# Mutating a minibinder against the 4-hydroxyphenylacetate decarboxylase small subunit

The target was the small subunit of 4-hydroxyphenylacetate decarboxylase from Enterobacteriaceae: MSMEYTCNDCQKCAPFDVFKGTCEQSQQRVLLDSPINGCAAFVRKNQCKFCQRYCVKAGTEFVGQCHDKMVYPTMSACETFQPLI

The starting binder was: NLFDVDSYSDEQIEILIEINFKMKRIIKKILRKAEKTGKMSKKMQKILRMMKKMLQKILDVIQEYLNNQ

This is the structural model for those sequences.
Amino acid sequence: MSMEYTCNDCQKCAPFDVFKGTCEQSQQRVLLDSPINGCAAFVRKNQCKFCQRYCVKAGTEFVGQCHDKMVYPTMSACETFQPLI
Amino acid sequence: NLFDVDSYSDEQIEILIEINFKMKRIIKKILRKAEKTGKMSKKMQKILRMMKKMLQKILDVIQEYLNNQ
């Protein structure tokens, strides 16, 4: 399993534009796509890509489906979210 | 109207999603390179701000469309 998380995947990261955020743990600005590198404070966001029902559409990295609805990977999970373990 | 959700279809939204993510990757590469070299002209800074605004507007259209599915 090669699930690699970034700071944008962490609940403690407060994005302030499409590329950067503030880490609430360190109080420092981070690039959203920075790897977490085993950060002990990491808490995973409820995003569609972390749902058991998430499927990537063939031929694209960025368009997916969850519960028969079109989604994108970092979209906030819906009420029927079934988290990966 | 590019930013009017009512004018889009599922197929068009798929294209917007792909454009949004691909453009983000390109801008990230430019920003990382500029940060390492310390070189970023004022013209390039203005262009990047406009691109960030466009990406946000595109994302807003995508989110509104998908929330109304």

Every structure and every statement about binding here comes from computation, not from experiment.

Mutant 1. L59M changed a leucine in the binder's second helix that rested against the target's Tyr72. This variant was predicted to bind about as well as the baseline, at this point the starting design. Methionine lay against the same ring, although the binder's Leu31 lost touch with the target's Phe19. Either flexible or branched hydrophobic bulk apparently sufficed here.

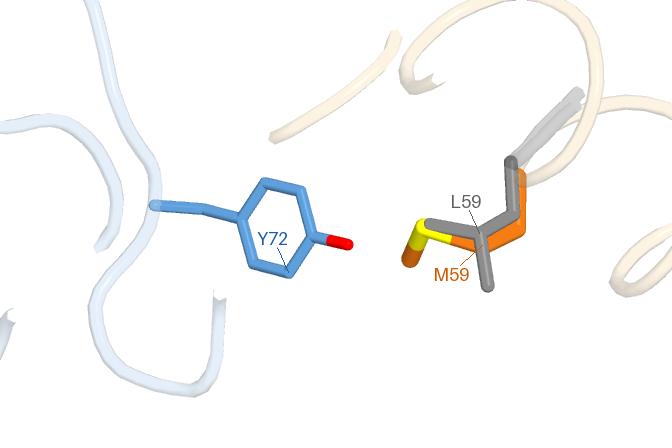
L59M beside the target's Tyr72, with the old side chain in gray, the new one in orange and target residues in blue. These views use one predicted model apiece and draw its polar contacts as dashes; the text follows the consensus of the predictions, so the two can differ.

Mutant 2. E14W replaced a first-helix glutamate that formed a salt bridge with the target's Lys57 and lay against its Val63 and Met70. With this swap, the design came out a far weaker binder in the prediction. It could not be placed on the target reliably, so there were no new contacts to read. Losing the charge pair and forcing an indole into a close-fitting site may both have contributed.

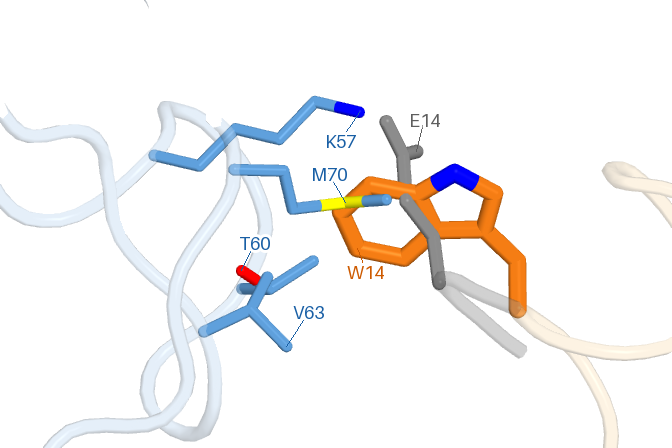
E14W with the target's Lys57, Thr60, Val63 and Met70.

Mutant 3. R32M removed a first-helix arginine that paired with the target's Asp33. Computationally, the mutant bound comparably to the baseline. Methionine found no lasting partner on the target. The salt bridge was probably dispensable because the binder's Lys28 also paired with Asp33.

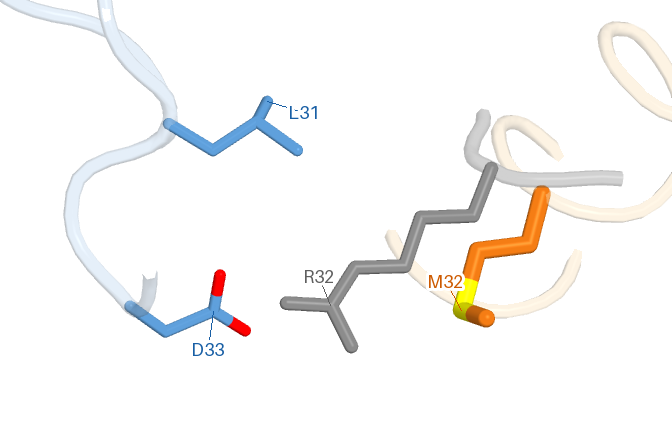
R32M with the target's Leu31 and Asp33.

Mutant 4. L66E put an acid in place of a second-helix leucine nestled among the target's Met70, Val71, Tyr72 and Met75. The variant lost predicted affinity. Its position on the target was uncertain, but a carboxylate would be expected to suit this patch poorly, giving up water with no positive partner in return.

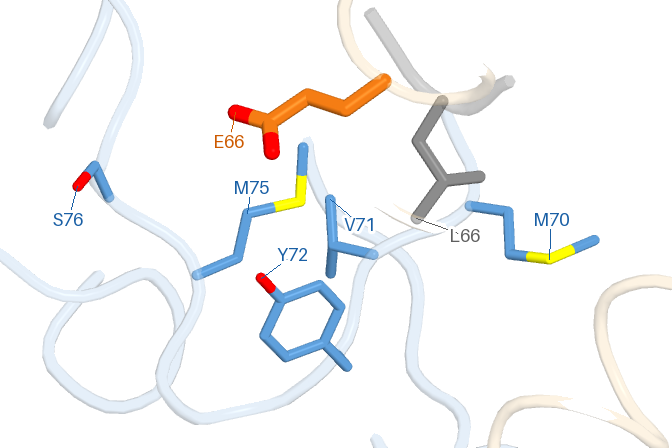
L66E, laid onto the earlier design's pose, with the target's Met70, Val71, Tyr72, Met75 and Ser76.

Mutant 5. L66W replaced the same leucine, in the same hydrophobic cluster, with a large aromatic. Here the swap lowered predicted binding sharply. Again no trustworthy binding mode emerged. Taken with the glutamate, this suggested that the site needed a side chain both nonpolar and modest in size.

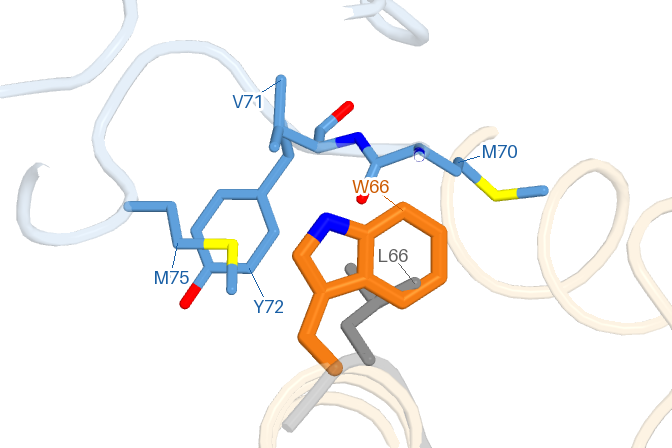
L66W, laid onto the earlier design's pose, with the target's Met70, Val71, Tyr72 and Met75.

Mutant 6. L55A trimmed a second-helix leucine that only grazed the target's Phe19. The variant was expected to bind about as tightly as the baseline. Alanine made a similarly marginal contact with the target's Val18, so the leucine had probably contributed little to the interface.

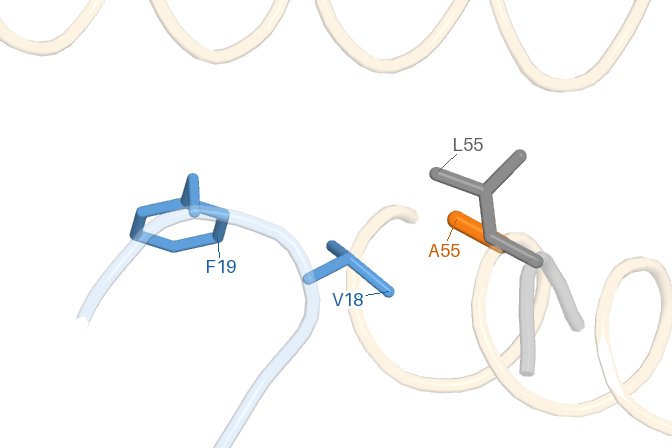
L55A with the target's Val18 and Phe19.

Mutant 7. L31F enlarged a first-helix leucine that leaned on the target's Phe19. With phenylalanine in, the modelled binder ended up binding much like the baseline. The new ring lay against the target's Lys20 instead, apparently trading one peripheral contact for another of similar worth.

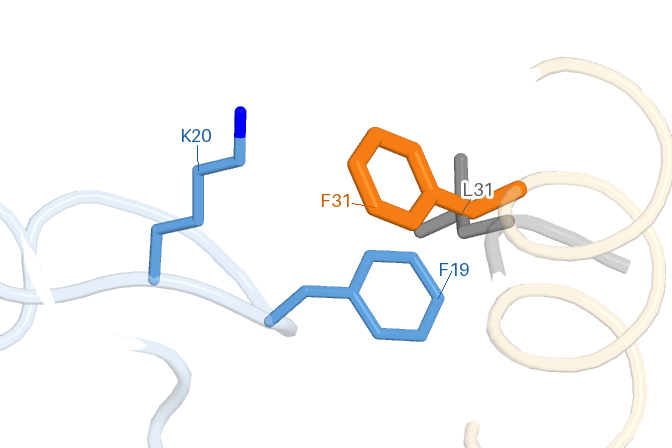
L31F with the target's Phe19 and Lys20.

Mutant 8. F21L removed a first-helix ring that contacted the target's Phe62, Tyr72 and Pro73. Computationally, this mutant compared unfavorably with the baseline. Leucine kept the contact with Phe62 but no longer reached Tyr72 or Pro73. A broad, flat side chain was probably needed to bridge these two target loops.

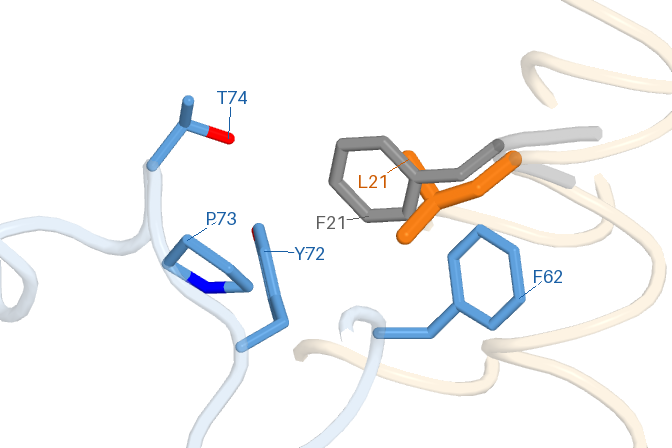
F21L with the target's Phe62, Tyr72, Pro73 and Thr74.

Mutant 9. N67H changed an asparagine near the end of the second helix that just brushed the target's Met75. The variant gained a great deal of predicted affinity and became the baseline. Histidine itself held no consistent target contact in this model. Elsewhere, the binder's Ile17 reached the target's Met70, and the binder's Glu18 settled against the target's Thr60 and hydrogen-bonded to the backbone of Glu61. The local contacts did not explain so large a gain, though replacing asparagine, a poor helix former, may have steadied the helix end.

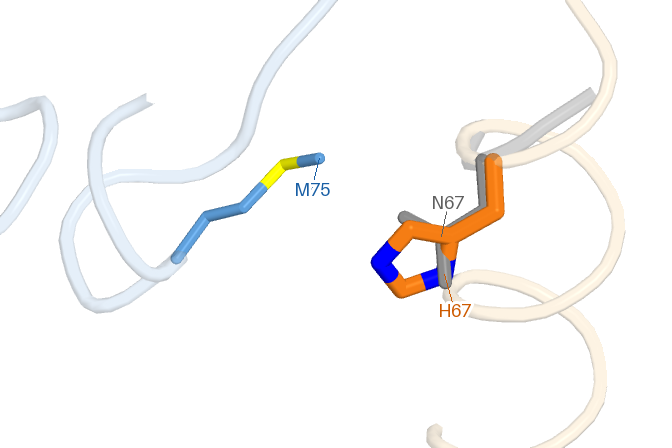
N67H beside the target's Met75.

Mutant 10. I27L exchanged a first-helix isoleucine that touched the target's Phe19 for its isomer. Here the swap lowered computed binding. Leucine still met Phe19, but the binder's Glu18 lost its hydrogen bonds to the backbone of the target's Glu61 and Phe62 and bonded to Thr60 instead. The altered branching may have shifted the helix a little, though the contacts gave no clear cause.

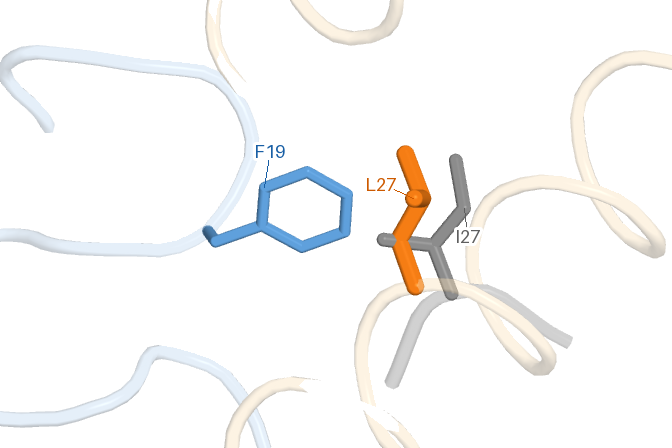
I27L beside the target's Phe19.

Mutant 11. K52Y replaced a second-helix lysine that lay along the target's Asp17, Val18 and Phe19 and formed a salt bridge with Asp17. The variant was predicted to bind more tightly than the baseline and took its place. Tyrosine gave up the salt bridge and sat against Val18, which the binder's Lys28 and Leu31 now also touched. Farther off, the binder's Ile17 left the target's Met70, and the binder's Glu18 traded its backbone hydrogen bonds for one to the target's Thr60. Covering the valine was probably worth more than an exposed charge pair.

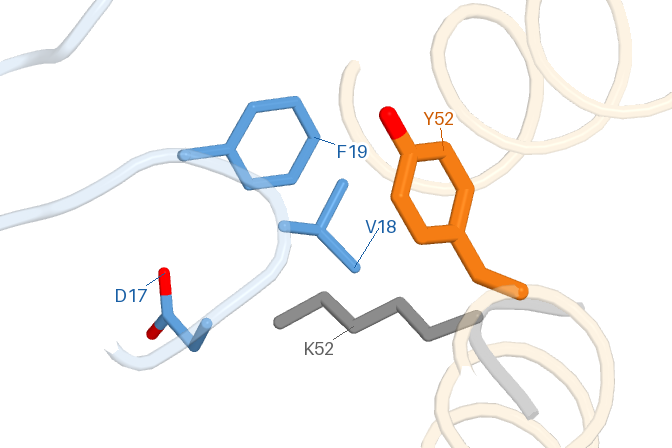
K52Y with the target's Asp17, Val18 and Phe19.

Mutant 12. Q63L replaced a second-helix glutamine that lay against the target's Tyr72 and Met75 and hydrogen-bonded to Tyr72 and the backbone of Ser76. With leucine swapped in, the design was a weaker binder in the model. The nonpolar contacts survived but the hydrogen bonds did not, and the binder's Glu18 and Phe21 also lost some packing. The amide seemed to supply polar anchoring that a hydrocarbon could not.

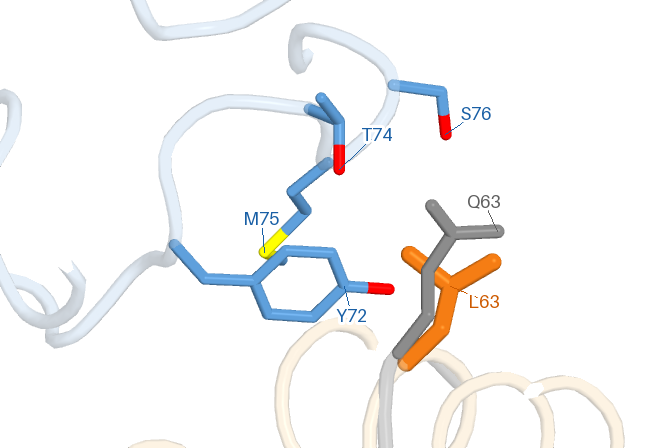
Q63L with the target's Tyr72, Thr74, Met75 and Ser76.

Mutant 13. Q69E added a charge to the binder's last residue, whose backbone hydrogen-bonded to the target's Lys69. Computationally, the mutant bound on a par with the baseline. The same bond persisted, as one might expect of a main-chain contact, and no salt bridge appeared.

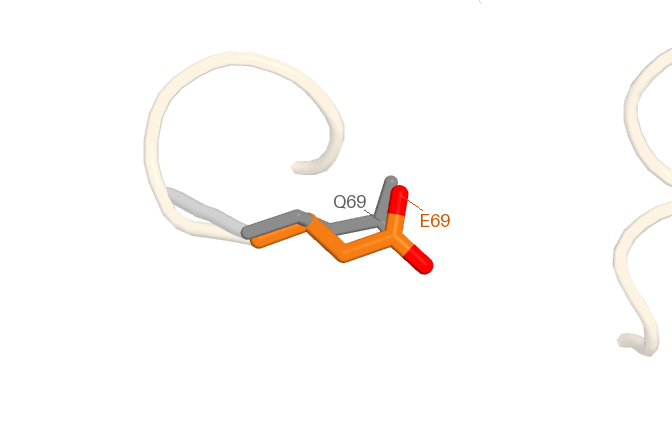
Q69E, with no target residue close enough to be drawn.

Mutant 14. Y52Q replaced the recently introduced tyrosine, which rested on the target's Val18. The variant lost affinity in the prediction. Glutamine still touched Val18, but the binder's Lys28 and Leu31 no longer did, and the binder's Ile17 and Glu18 reverted to their earlier contacts. With both lysine and glutamine trailing tyrosine, the ring itself probably helped to organize the packing around the valine.

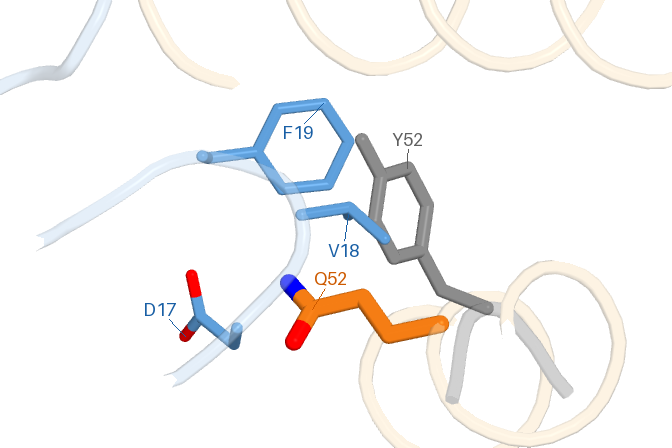
Y52Q with the target's Asp17, Val18 and Phe19.

Mutant 15. R49P changed a second-helix arginine that only skimmed the target's Asp17, Val18 and Phe19. Here the swap reduced predicted binding severely. Proline made no stable target contact, and the interface rearranged well beyond it, with the binder's Phe21 leaving the target's Tyr72. Since proline lacks the amide hydrogen that a helix relies on, backbone distortion was a likelier cause than the loss of such light contacts.

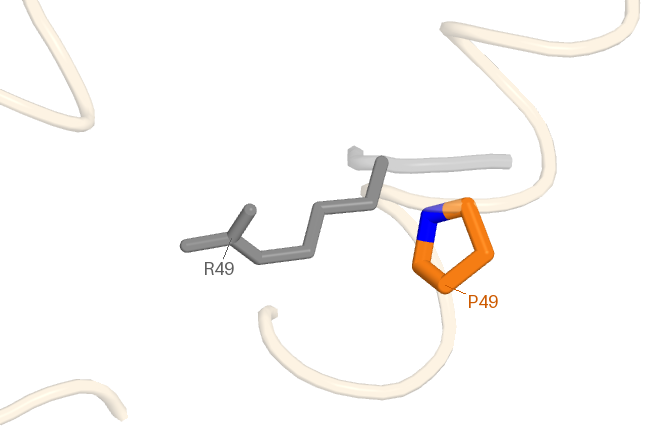
R49P, with the old binder laid onto the new pose and no target residue close enough to be drawn.

Mutant 16. H67L revisited the histidine, which in the current baseline touched the target's Met75 and Ser76 and hydrogen-bonded to the Ser76 backbone. The variant was expected to bind as well as the baseline, or close to it. Leucine kept only the Met75 contact, so the hydrogen bond appeared optional. What histidine and leucine shared, compared with asparagine, may have been more surface to offer Met75 or a better fit to a helix.

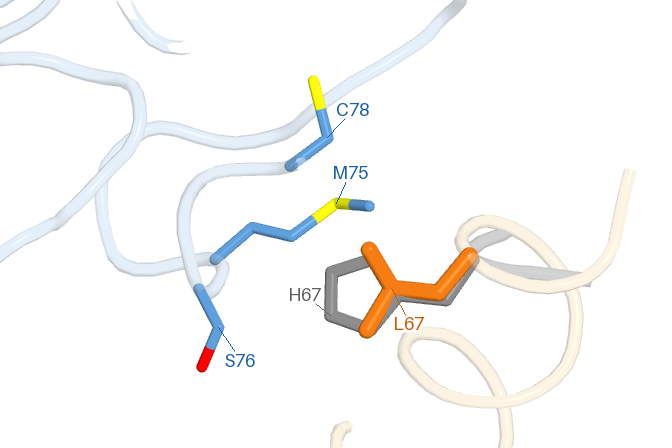
H67L with the target's Met75, Ser76 and Cys78.

Mutant 17. R25F replaced a first-helix arginine that formed a salt bridge with the target's Glu61 and lay against its Phe62. With this swap the binder ended up, by prediction, about level with the baseline. Phenylalanine did not engage the target consistently, and the binder's His67 lost its packing against the target's Ser76. Like the arginine at binder position 32, this one seemed to add little.

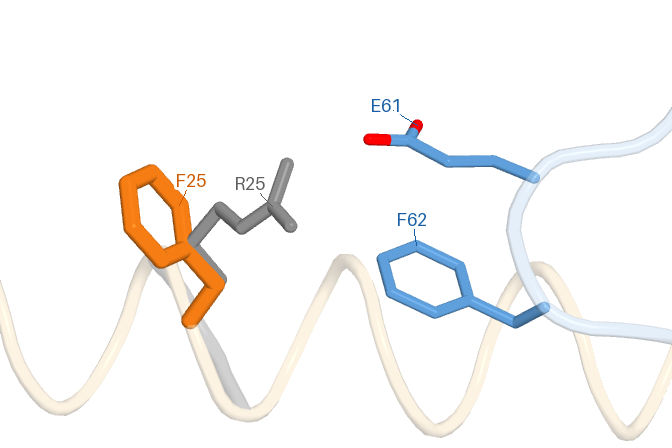
R25F with the target's Glu61 and Phe62.

Mutant 18. E18D shortened a first-helix glutamate that hydrogen-bonded to the target's Thr60 and touched its Thr60, Phe62 and Val63. Computationally, the mutant compared favorably with the baseline, and it was carried forward. Aspartate stayed against Thr60 and hydrogen-bonded to the backbone of the target's Glu61 and Phe62. The binder's Ile17 regained the target's Met70, while the binder's Gln63, Leu66 and Gln69 gave up some contacts. Glutamate had made the same backbone bonds in some earlier models, so the advantage may have been that a shorter, less mobile side chain held them more readily.

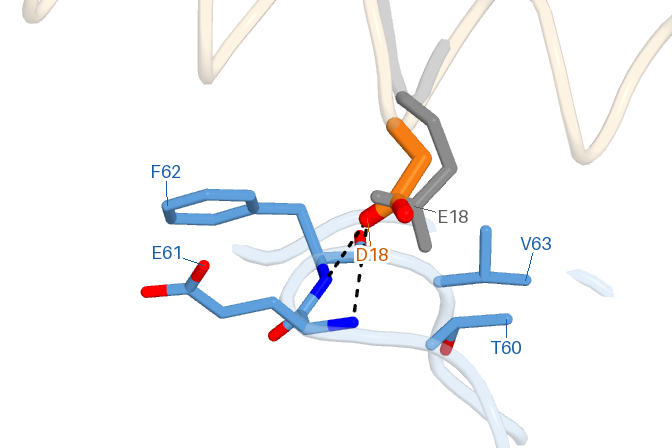
E18D with the target's Thr60, Glu61, Phe62 and Val63.

Mutant 19. D18Y put an aromatic ring in place of that aspartate, which sat against the target's Thr60 and bonded to the adjoining backbone. The variant lost computed affinity. Tyrosine touched the target's Thr60 and Phe62 but made no backbone hydrogen bonds, and the binder's Ile17 and Phe21 lost the target's Met70 and Pro73, respectively. This loop appeared to prefer a compact hydrogen-bond acceptor to added bulk.

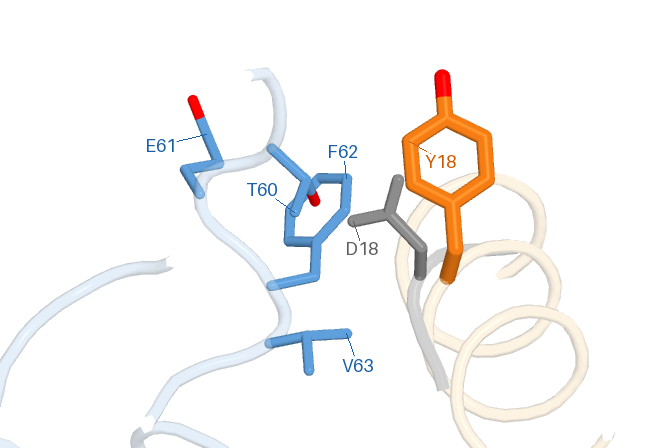
D18Y with the target's Thr60, Glu61, Phe62 and Val63.

The best design was mutant 18, which carried N67H, K52Y and E18D. It had a confidently modelled interface and was predicted to bind far better than the starting design.

Its sequence was: NLFDVDSYSDEQIEILIDINFKMKRIIKKILRKAEKTGKMSKKMQKILRMMYKMLQKILDVIQEYLHNQ

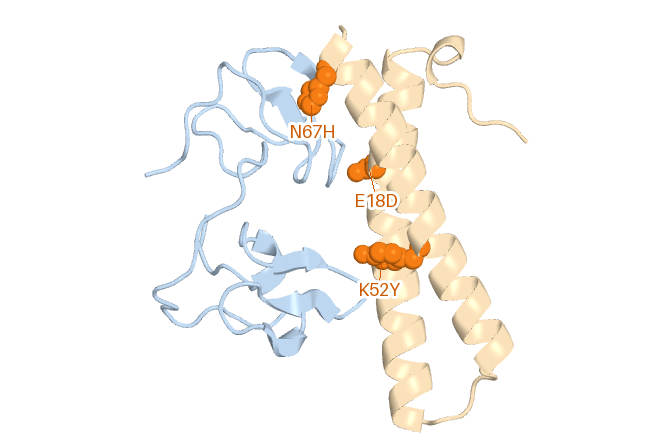
The whole final complex, with the target in pale blue, the binder in pale orange and the side chains that differ from the start as orange spheres.

For this target, the predictions favored a binder that covered the hydrophobic surface formed by Phe62, Val63 and Met70 through Met75 with well-fitted side chains. On the binder, that meant an aromatic ring at position 21, a medium-sized nonpolar residue such as leucine at 66, and leucine or methionine at 59. Around that core, they favored glutamate at 14 facing the target's Lys57, aspartate at 18 against the backbone of the target's Glu61 and Phe62, and glutamine at 63 reaching the backbone of the target's Ser76. At binder position 67, histidine beat asparagine and leucine did about as well. At the target's Val18 and Phe19 loop, tyrosine was preferred at binder position 52 and isoleucine at 27.

Binder positions 25, 31, 32, 55 and 69 each tolerated the swap tried, even where it removed a salt bridge. The predictions argued against large aromatics at 14, 18 or 66, an acid at 66, leucine in place of the ring at 21 or the amide at 63, and proline within the second helix.